# Design review: a minibinder for a biotin carboxyl carrier protein

The target is the acetyl-CoA carboxylase biotin carboxyl carrier protein subunit from a Euryarchaeota archaeon.

Target sequence: MVEDTPYRVEIQDLLHAPTADRDAPGTASTAGRVEVRPPMPGRIVRVAVKPGDRVARHAPLAVLEAMKMQNEIPAPVAGHVREVRVKVGQGVLASDVLVVLEPE

Starting binder sequence: SPARARLMYSLHDAYVALARRRGPFYDDLEDDLLEIARRARSPRDALRRARRALRRHGLGRDFRRFRRDFRRVYYA

The two are predicted to dock like this:
């Protein structure tokens, strides 16, 4: 029996939390900018974008490792990458901005 | 369980904050903390076990801040 089954399900639920309901409050949006934050603390294991890149909604921006599981961080909106504030290997907290997007 | 998840998040948050301050990630310490999260009976028990784990990894001096970070999340 996997004793951490409730834990794994709870983590998956957090990673599957829809962005359509209240994600906008966690993604501070001011005239033409969207700040993308991780859903939880972890280590950046991949950065998939560079400043100037155009991204579609849901495009992968980075991969976060948390609790030994890799979690893709998707673009919440289509737009252009204004800033990338993280590097591979960097530890991030939920309050940290990973990427700043300029919506189309 | 909500209590089990709270322990897990609190230990994980404190661990990432520690790794962020120190620079490197400590995979074996992370493994120890995940096991503590699965088995600890209370937040005090989790911290007691975490102190031992930090000491085993040469990070005993980080325990006071680790505990503060853990408690900030657990008792939020």
């Amino acid at each position: 029996m996997v004793e951490d089954t409730p834990y794994r399900v709870e983590i998956q639920d957090l990673l599957h939390a829809p962005t359509a309901d209240r994600d906008a409050p966690g993604t501070a949006s001011t005239a033409g900018r969207v700040e993308v934050r991780p859903p939880m603390p972890g280590r950046i294991v991949r950065v998939a974008v560079k400043p100037g890149d155009r991204v579609a909604r849901h495009a992968p921006l980075a991969v976060l490792e948390a609790m030994k599981m890799q979690n893709e961080i998707p673009a919440p909106v289509a737009g252009h990458v204004r800033e990338v504030r993280v590097k591979v290997g960097q530890g991030v907290l939920a309050s940290d901005v990973l990427v700043v997007l300029e919506p189309e | 369980s909500p209590a089990r998840a709270r322990l897990m998040y609190s230990l994980h948050d404190a661990y990432v904050a520690l790794a962020r301050r120190r620079g490197p990630f400590y995979d074996d310490l992370e493994d120890d903390l995940l096991e503590i999260a699965r088995r600890a009976r209370s937040p005090r028990d989790a911290l007691r076990r975490a102190r031992r784990a930090l000491r085993r990894h040469g990070l005993g001096r980080d325990f006071r801040r680790f505990r503060r970070d853990f408690r900030r999340v657990y008792y939020a």

All structures here are computed models of the binder with its target, and all binding outcomes are predictions rather than measurements.

## Around target M67

The first variant makes the substitution L34Y in binder helix 2, where leucine rests against target M67. With it, the binder is predicted to bind more loosely than the starting design, which remains the current lead. The tyrosine reaches target M67 and K68, but binder E30 stops packing against K68, and binder R20 loses its hydrogen bond to the target G91 backbone. The larger ring may gain its reach by displacing neighbours.

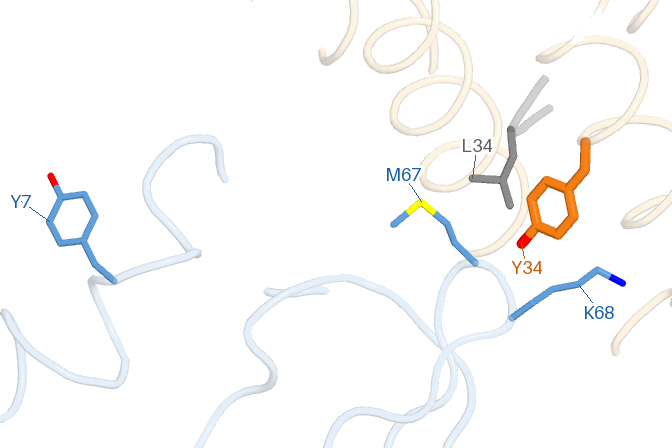
L34Y beside target Y7, M67 and K68, with the old side chain gray, the new one orange and target residues blue. These views use one predicted model apiece and draw its polar contacts as dashes; some don't hold up in repeat predictions, and the text doesn't count them.

H12M replaces a helix 1 histidine that hydrogen-bonds to the target P41 backbone and lies against target P41, A66 and M67. The variant is predicted to perform about on par with the current lead and is not kept. Methionine retains only the M67 contact, while binder R4, A5 and V16 pick up target E10, L14 and G91, respectively. These gains may offset the losses, which include the binder R20 hydrogen bond.

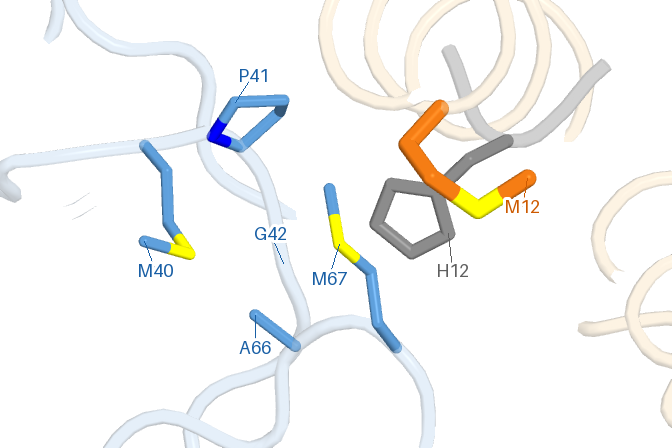
H12M with target M40, P41, G42, A66 and M67.

M8Y puts an aromatic ring in helix 1, where methionine touches target Y7 and M67. The predicted interaction suffers badly. The variant has no reliable modelled placement, so its contacts are unknown. A flexible methionine can plausibly adapt to a space that a rigid tyrosine cannot.

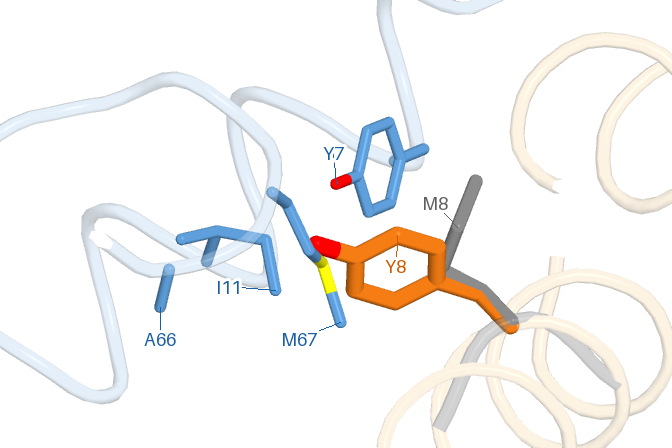
M8Y laid onto the earlier design's pose, with target Y7, I11, A66 and M67.

## From target P41 to D96

D13E lengthens an acidic helix 1 side chain that touches target P41. Incorporating it is expected to reduce affinity. Glutamate touches the same proline and nothing changes elsewhere, so the contacts do not explain the loss.

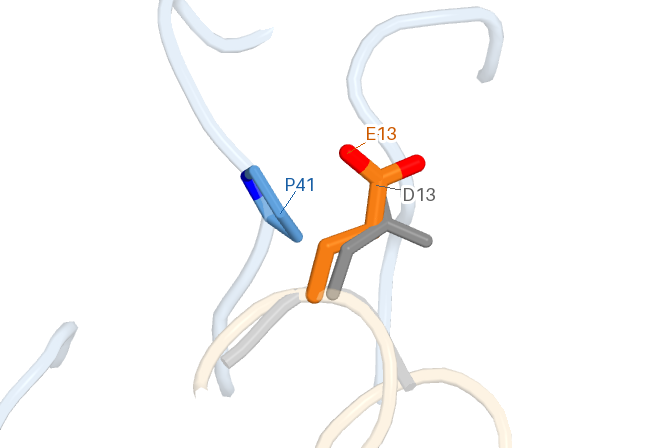
D13E next to target P41.

V16Q replaces a helix 1 valine seated against target P41 and G42. The binder bearing it is predicted to engage the target far less tightly than the current lead does. No dependable complex emerges. Proline and glycine offer a surface suited to close, nonpolar packing, which a longer, polar glutamine probably disrupts.

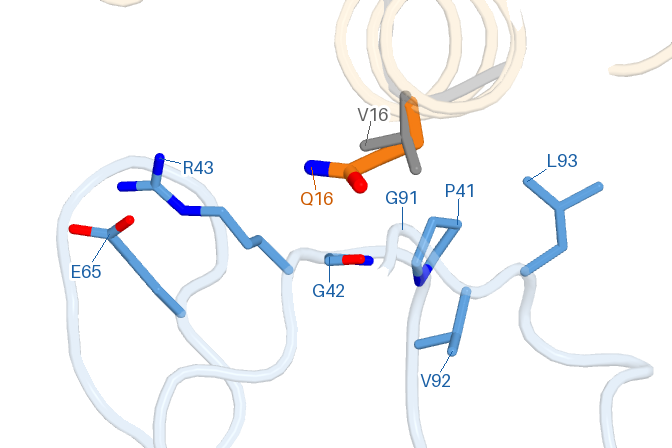
V16Q overlaid on the earlier design's pose, near target P41, G42, R43, G91 and L93.

R20K alters a helix 1 arginine that forms a salt bridge with target D96, lies along target G91 and L93, and hydrogen-bonds to the G91 backbone. The predicted outcome is a gain, and this variant becomes the current lead. Lysine keeps the salt bridge and the packing, though not the hydrogen bond in this model. Further along the helix, binder R4 and M8 gain target E10 and binder A5 gains target L14, while binder Y9 leaves target M67. The slimmer cation may let the helix settle better while preserving the charge pair.

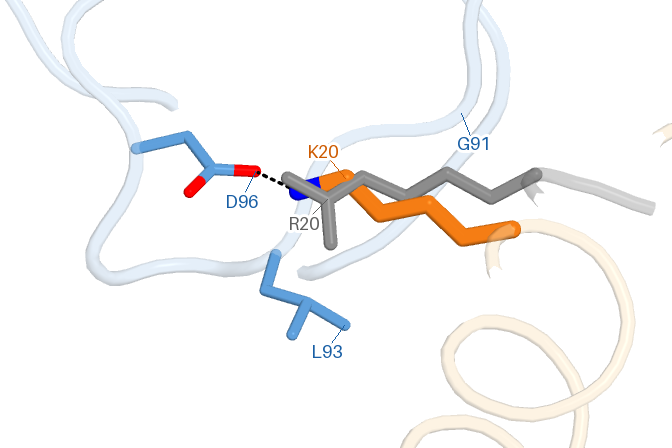
R20K with target G91, L93 and D96.

H12N puts a small amide in place of the histidine that contacts target P41, A66 and M67 and bonds to the P41 backbone. With this substitution, the binder is predicted to bind far more loosely. The modelling cannot place it with any certainty. In this sequence, asparagine may fail to make up for the packing of the larger side chain.

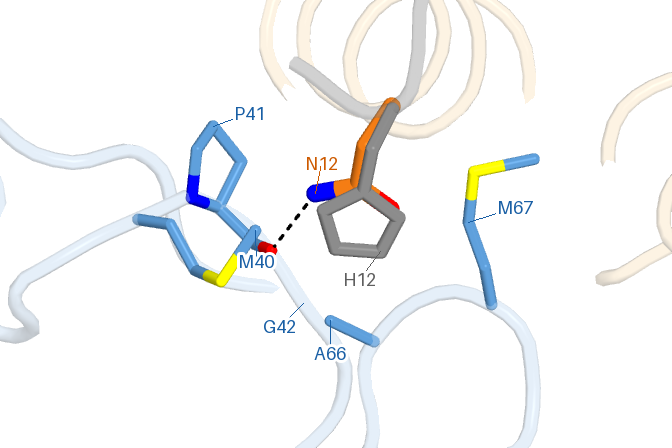
H12N among target M40, P41, G42, A66 and M67.

The next variant combines H12Q, D13Y, V16Y and K20R. Binder H12, D13 and V16 surround target P41, with V16 also reaching target G42 and L93, and binder K20 pairs with target D96. The variant is predicted to perform far worse than the current lead. It yields no trustworthy binding arrangement. Crowding by the tyrosines around P41 is plausible, but no single substitution can be blamed.

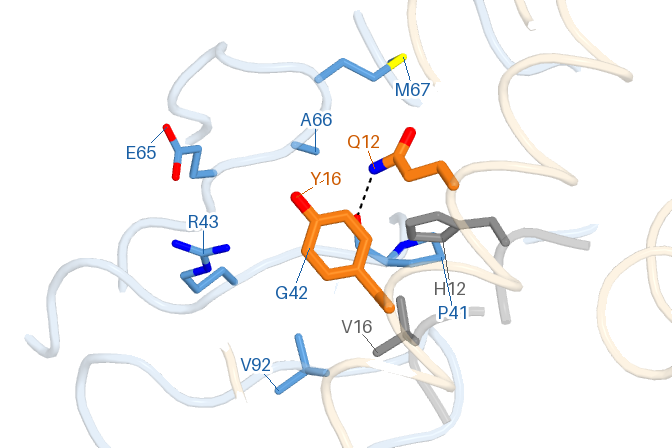
V16Y and H12Q with target P41, G42, R43, A66 and M67.

V16F enlarges the valine that meets target P41, G42 and L93 while keeping it nonpolar. The computed interaction suffers greatly. Phenylalanine still touches P41 and G42 but loses L93, and the start of helix 1 gives up contacts with target E10 and L14. Together with V16Q, this suggests that the site needs a compact side chain and that hydrophobicity alone is not enough.

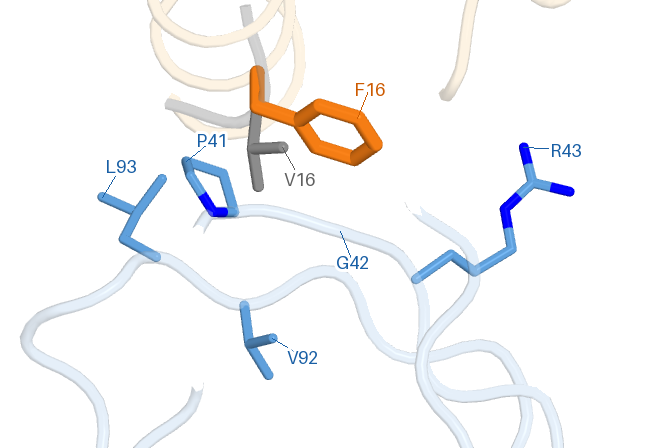
V16F beside target P41, G42, R43, V92 and L93.

## The target's N-terminal region and the P41–M67 surface

H12N, D13N, D27A and R38L are made together. Binder H12 and D13 sit against target P41, with H12 also touching target A66 and M67. In helix 2, D27 only grazes target R43 and K68, and R38 lies against target Y7. Incorporating the set is predicted to boost affinity, and all four substitutions pass into the current lead.

Binder N12 keeps the P41 backbone hydrogen bond and touches target L15 and M67. Binder N13 and L38 keep their predecessors' partners, and A27 just brushes K68. Binder M8 and Y9 gain target L15, R4 moves from target E10 to L14, and M8 leaves target Y7 and E10. Closer seating against this nonpolar patch may help, as may shedding acidic side chains with no firm charge partner. No substitution can take the credit individually, and since H12N alone is a large predicted loss, its effect appears to depend on the others.

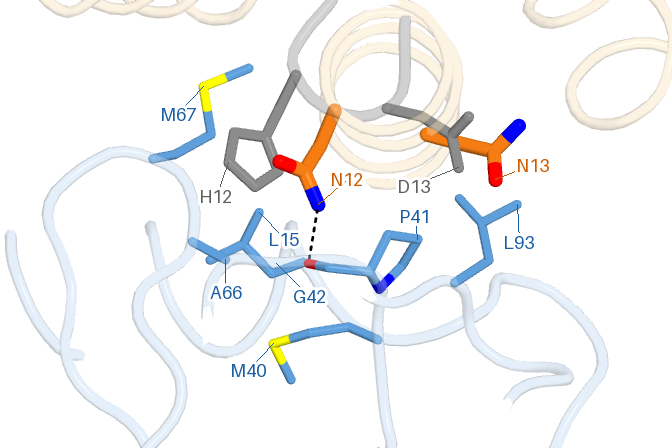
H12N and D13N with target L15, M40, P41, A66 and M67.

L33W introduces a large ring at a helix 2 leucine that only skims target M67. The binder bearing it is modelled as engaging the target much less tightly than the current lead does. Tryptophan makes fuller contact with M67, but helix 1 trades contacts at target L14 and L15 for ones at target Y7 and E10. The added bulk may lever the binder off the leucine patch.

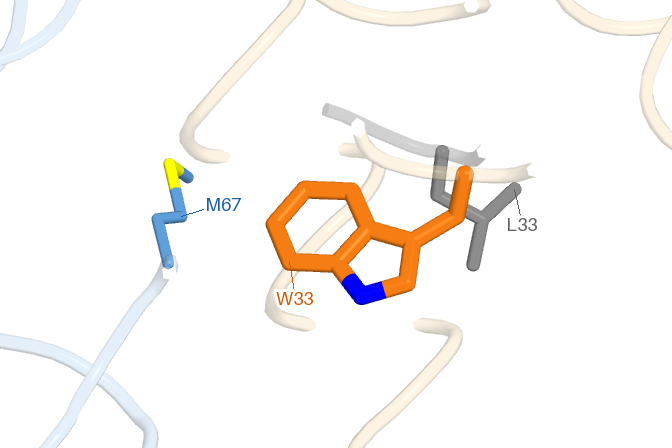
L33W next to target M67.

Another variant combines R6I, Y9V, K20I and F25Y. Binder R6 touches target P18, and Y9 spans target L15 through P18 as well as M40 and P41. Binder K20 pairs with target D96 and, in the current lead, bonds to the target G91 backbone, while binder F25 lies against target R43 and G91. The predicted outcome is a heavy loss. No credible complex is found. Removing the broad tyrosine surface and the salt bridge could each be costly, but their effects cannot be separated from the rest.

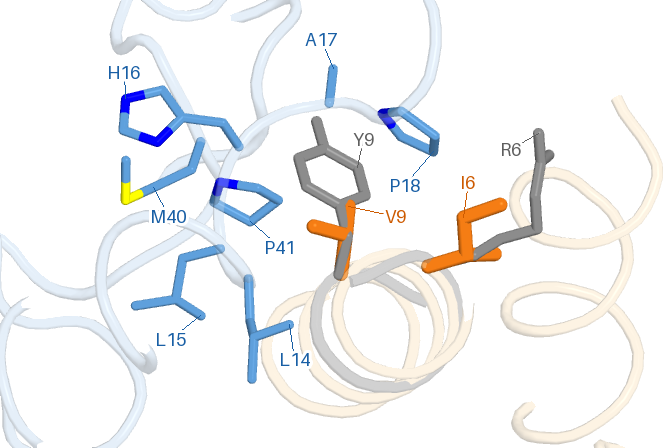
Y9V and R6I laid onto the earlier design's pose, with target L14 through P18, M40 and P41.

## The binder loop and helix 1

F25L removes the aromatic ring from the loop residue that rests on target R43 and G91. Once it is made, the binder is expected to bind far more loosely. Its position on the target becomes uncertain. A flat ring can lie along an arginine and an exposed glycine backbone, and branched leucine probably covers that surface poorly.

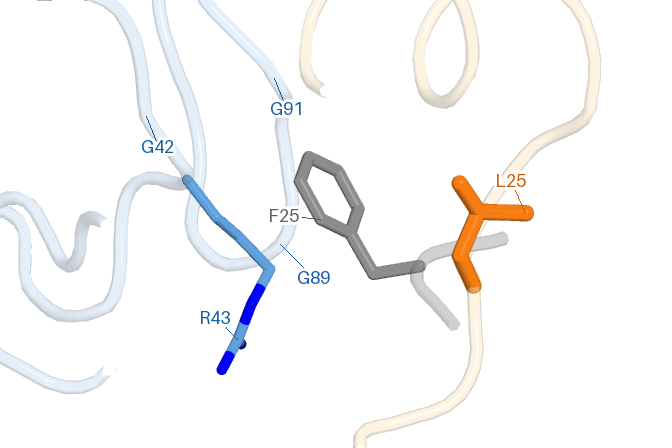
F25L overlaid on the earlier design's pose, with target G42, R43, G89 and G91.

A5M extends a helix 1 alanine that sits against target L14. The variant is predicted to perform much worse than the current lead. Methionine finds no consistent partner, binder M8 and Y9 lose target L15, and Y9 also loses target H16. The small alanine likely allows the binder and target helices to approach closely.

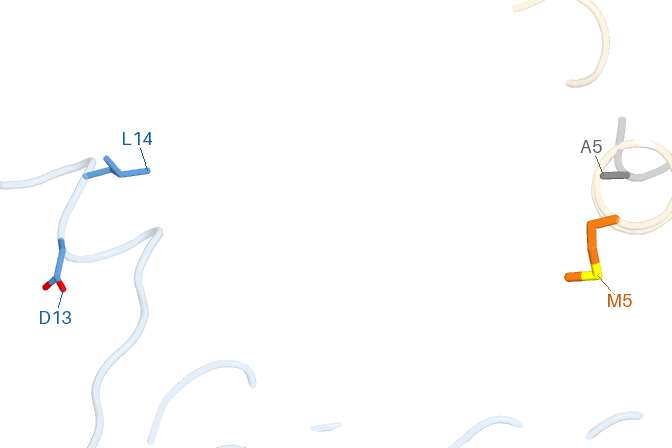
A5M near target D13 and L14.

P24R changes a loop proline that has no persistent contact with the target. The predicted interaction benefits, and the variant becomes the current lead. Arginine makes no lasting contact either, so the contacts do not account for the gain. Altered loop flexibility or longer-range electrostatics are possible causes.

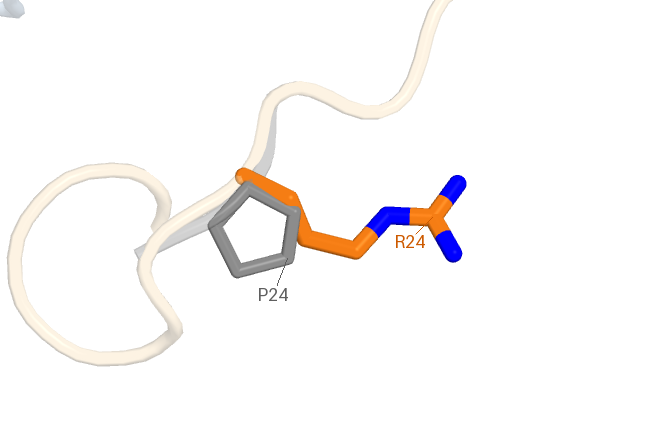
P24R, with no target residue close enough to be drawn.

N12M replaces the asparagine that hydrogen-bonds to the target P41 backbone and touches target L15 and M67. Incorporating it is predicted to reduce affinity. Methionine keeps only M67, and the binder shifts, with its R4, R6 and Y9 losing target L14, P18 and H16, respectively. Methionine is roughly neutral here in the starting design, so the current arrangement may depend more on the hydrogen bond to align helix 1.

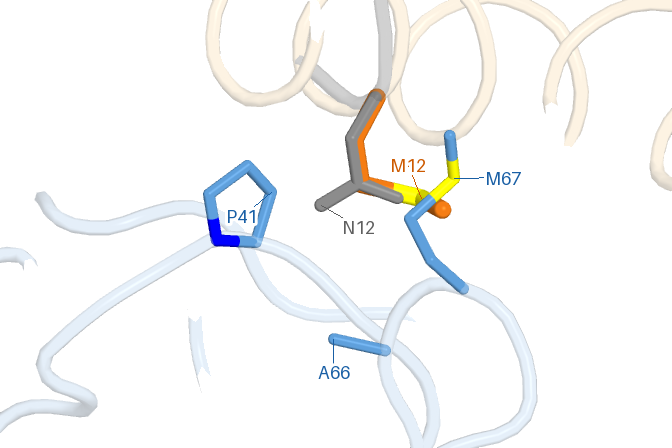
N12M with the old binder laid onto the new pose, near target P41, A66 and M67.

K20Y exchanges the lysine that pairs with target D96, touches target G91 and L93, and bonds to the G91 backbone. The binder bearing it is predicted to engage the target far less tightly than the current lead does. The models give no convincing placement. Arginine and lysine both form the salt bridge, so the lost charge is a likely cause, perhaps compounded by the ring's bulk.

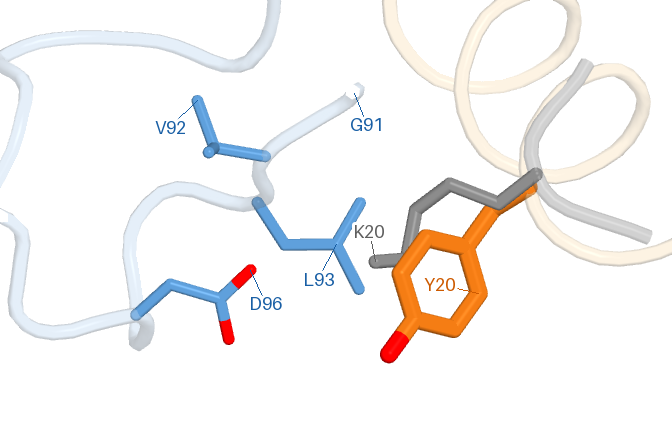
K20Y with target G91, V92, L93 and D96.

## The whole interface

The best design is the lead established by P24R, carrying H12N, D13N, R20K, P24R, D27A and R38L. It is predicted to bind far better than the starting design, and its interface is modelled with confidence.

Final binder sequence: SPARARLMYSLNNAYVALAKRRGRFYADLEDDLLEIALRARSPRDALRRARRALRRHGLGRDFRRFRRDFRRVYYA

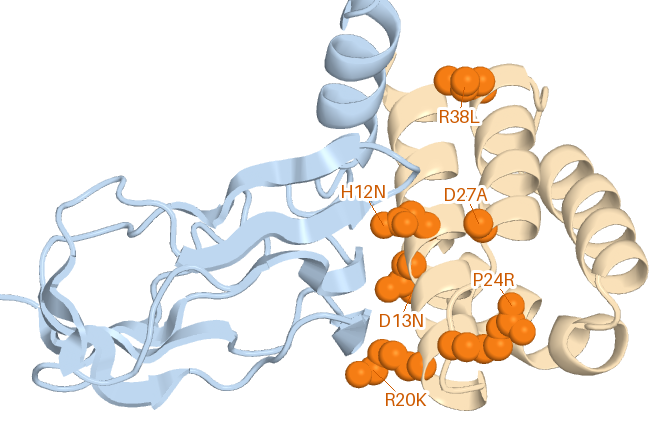
The final complex, with the target pale blue, the binder pale orange and side chains that differ from the start as orange spheres.

The predictions favor a binder whose helix 1 lies closely along the target from L14 and L15, across P41, to D96. They favor a small residue at binder position 5, a flexible hydrophobic one at 8 and a compact nonpolar one at 16. Binder Y9 covers a broad surface, though it is never substituted alone. Position 20 does best with a positive charge facing target D96, lysine ahead of arginine. At position 12, the best design uses asparagine to bond to the target P41 backbone, a choice supported only alongside D13N, D27A and R38L.

In the binder loop, the predictions favor phenylalanine at 25 against target R43 and G91, and arginine over proline at 24 for unclear reasons. In helix 2, binder L34 covers target I11 and M67, while E30 and D31 meet target K68. The models argue against glutamate at 13, leucine at 25 and loss of the charge at 20. Above all, they disfavor the bulkier residues tried at binder positions 5, 8, 16, 33 and 34, where even an added local contact can come with losses elsewhere in the interface.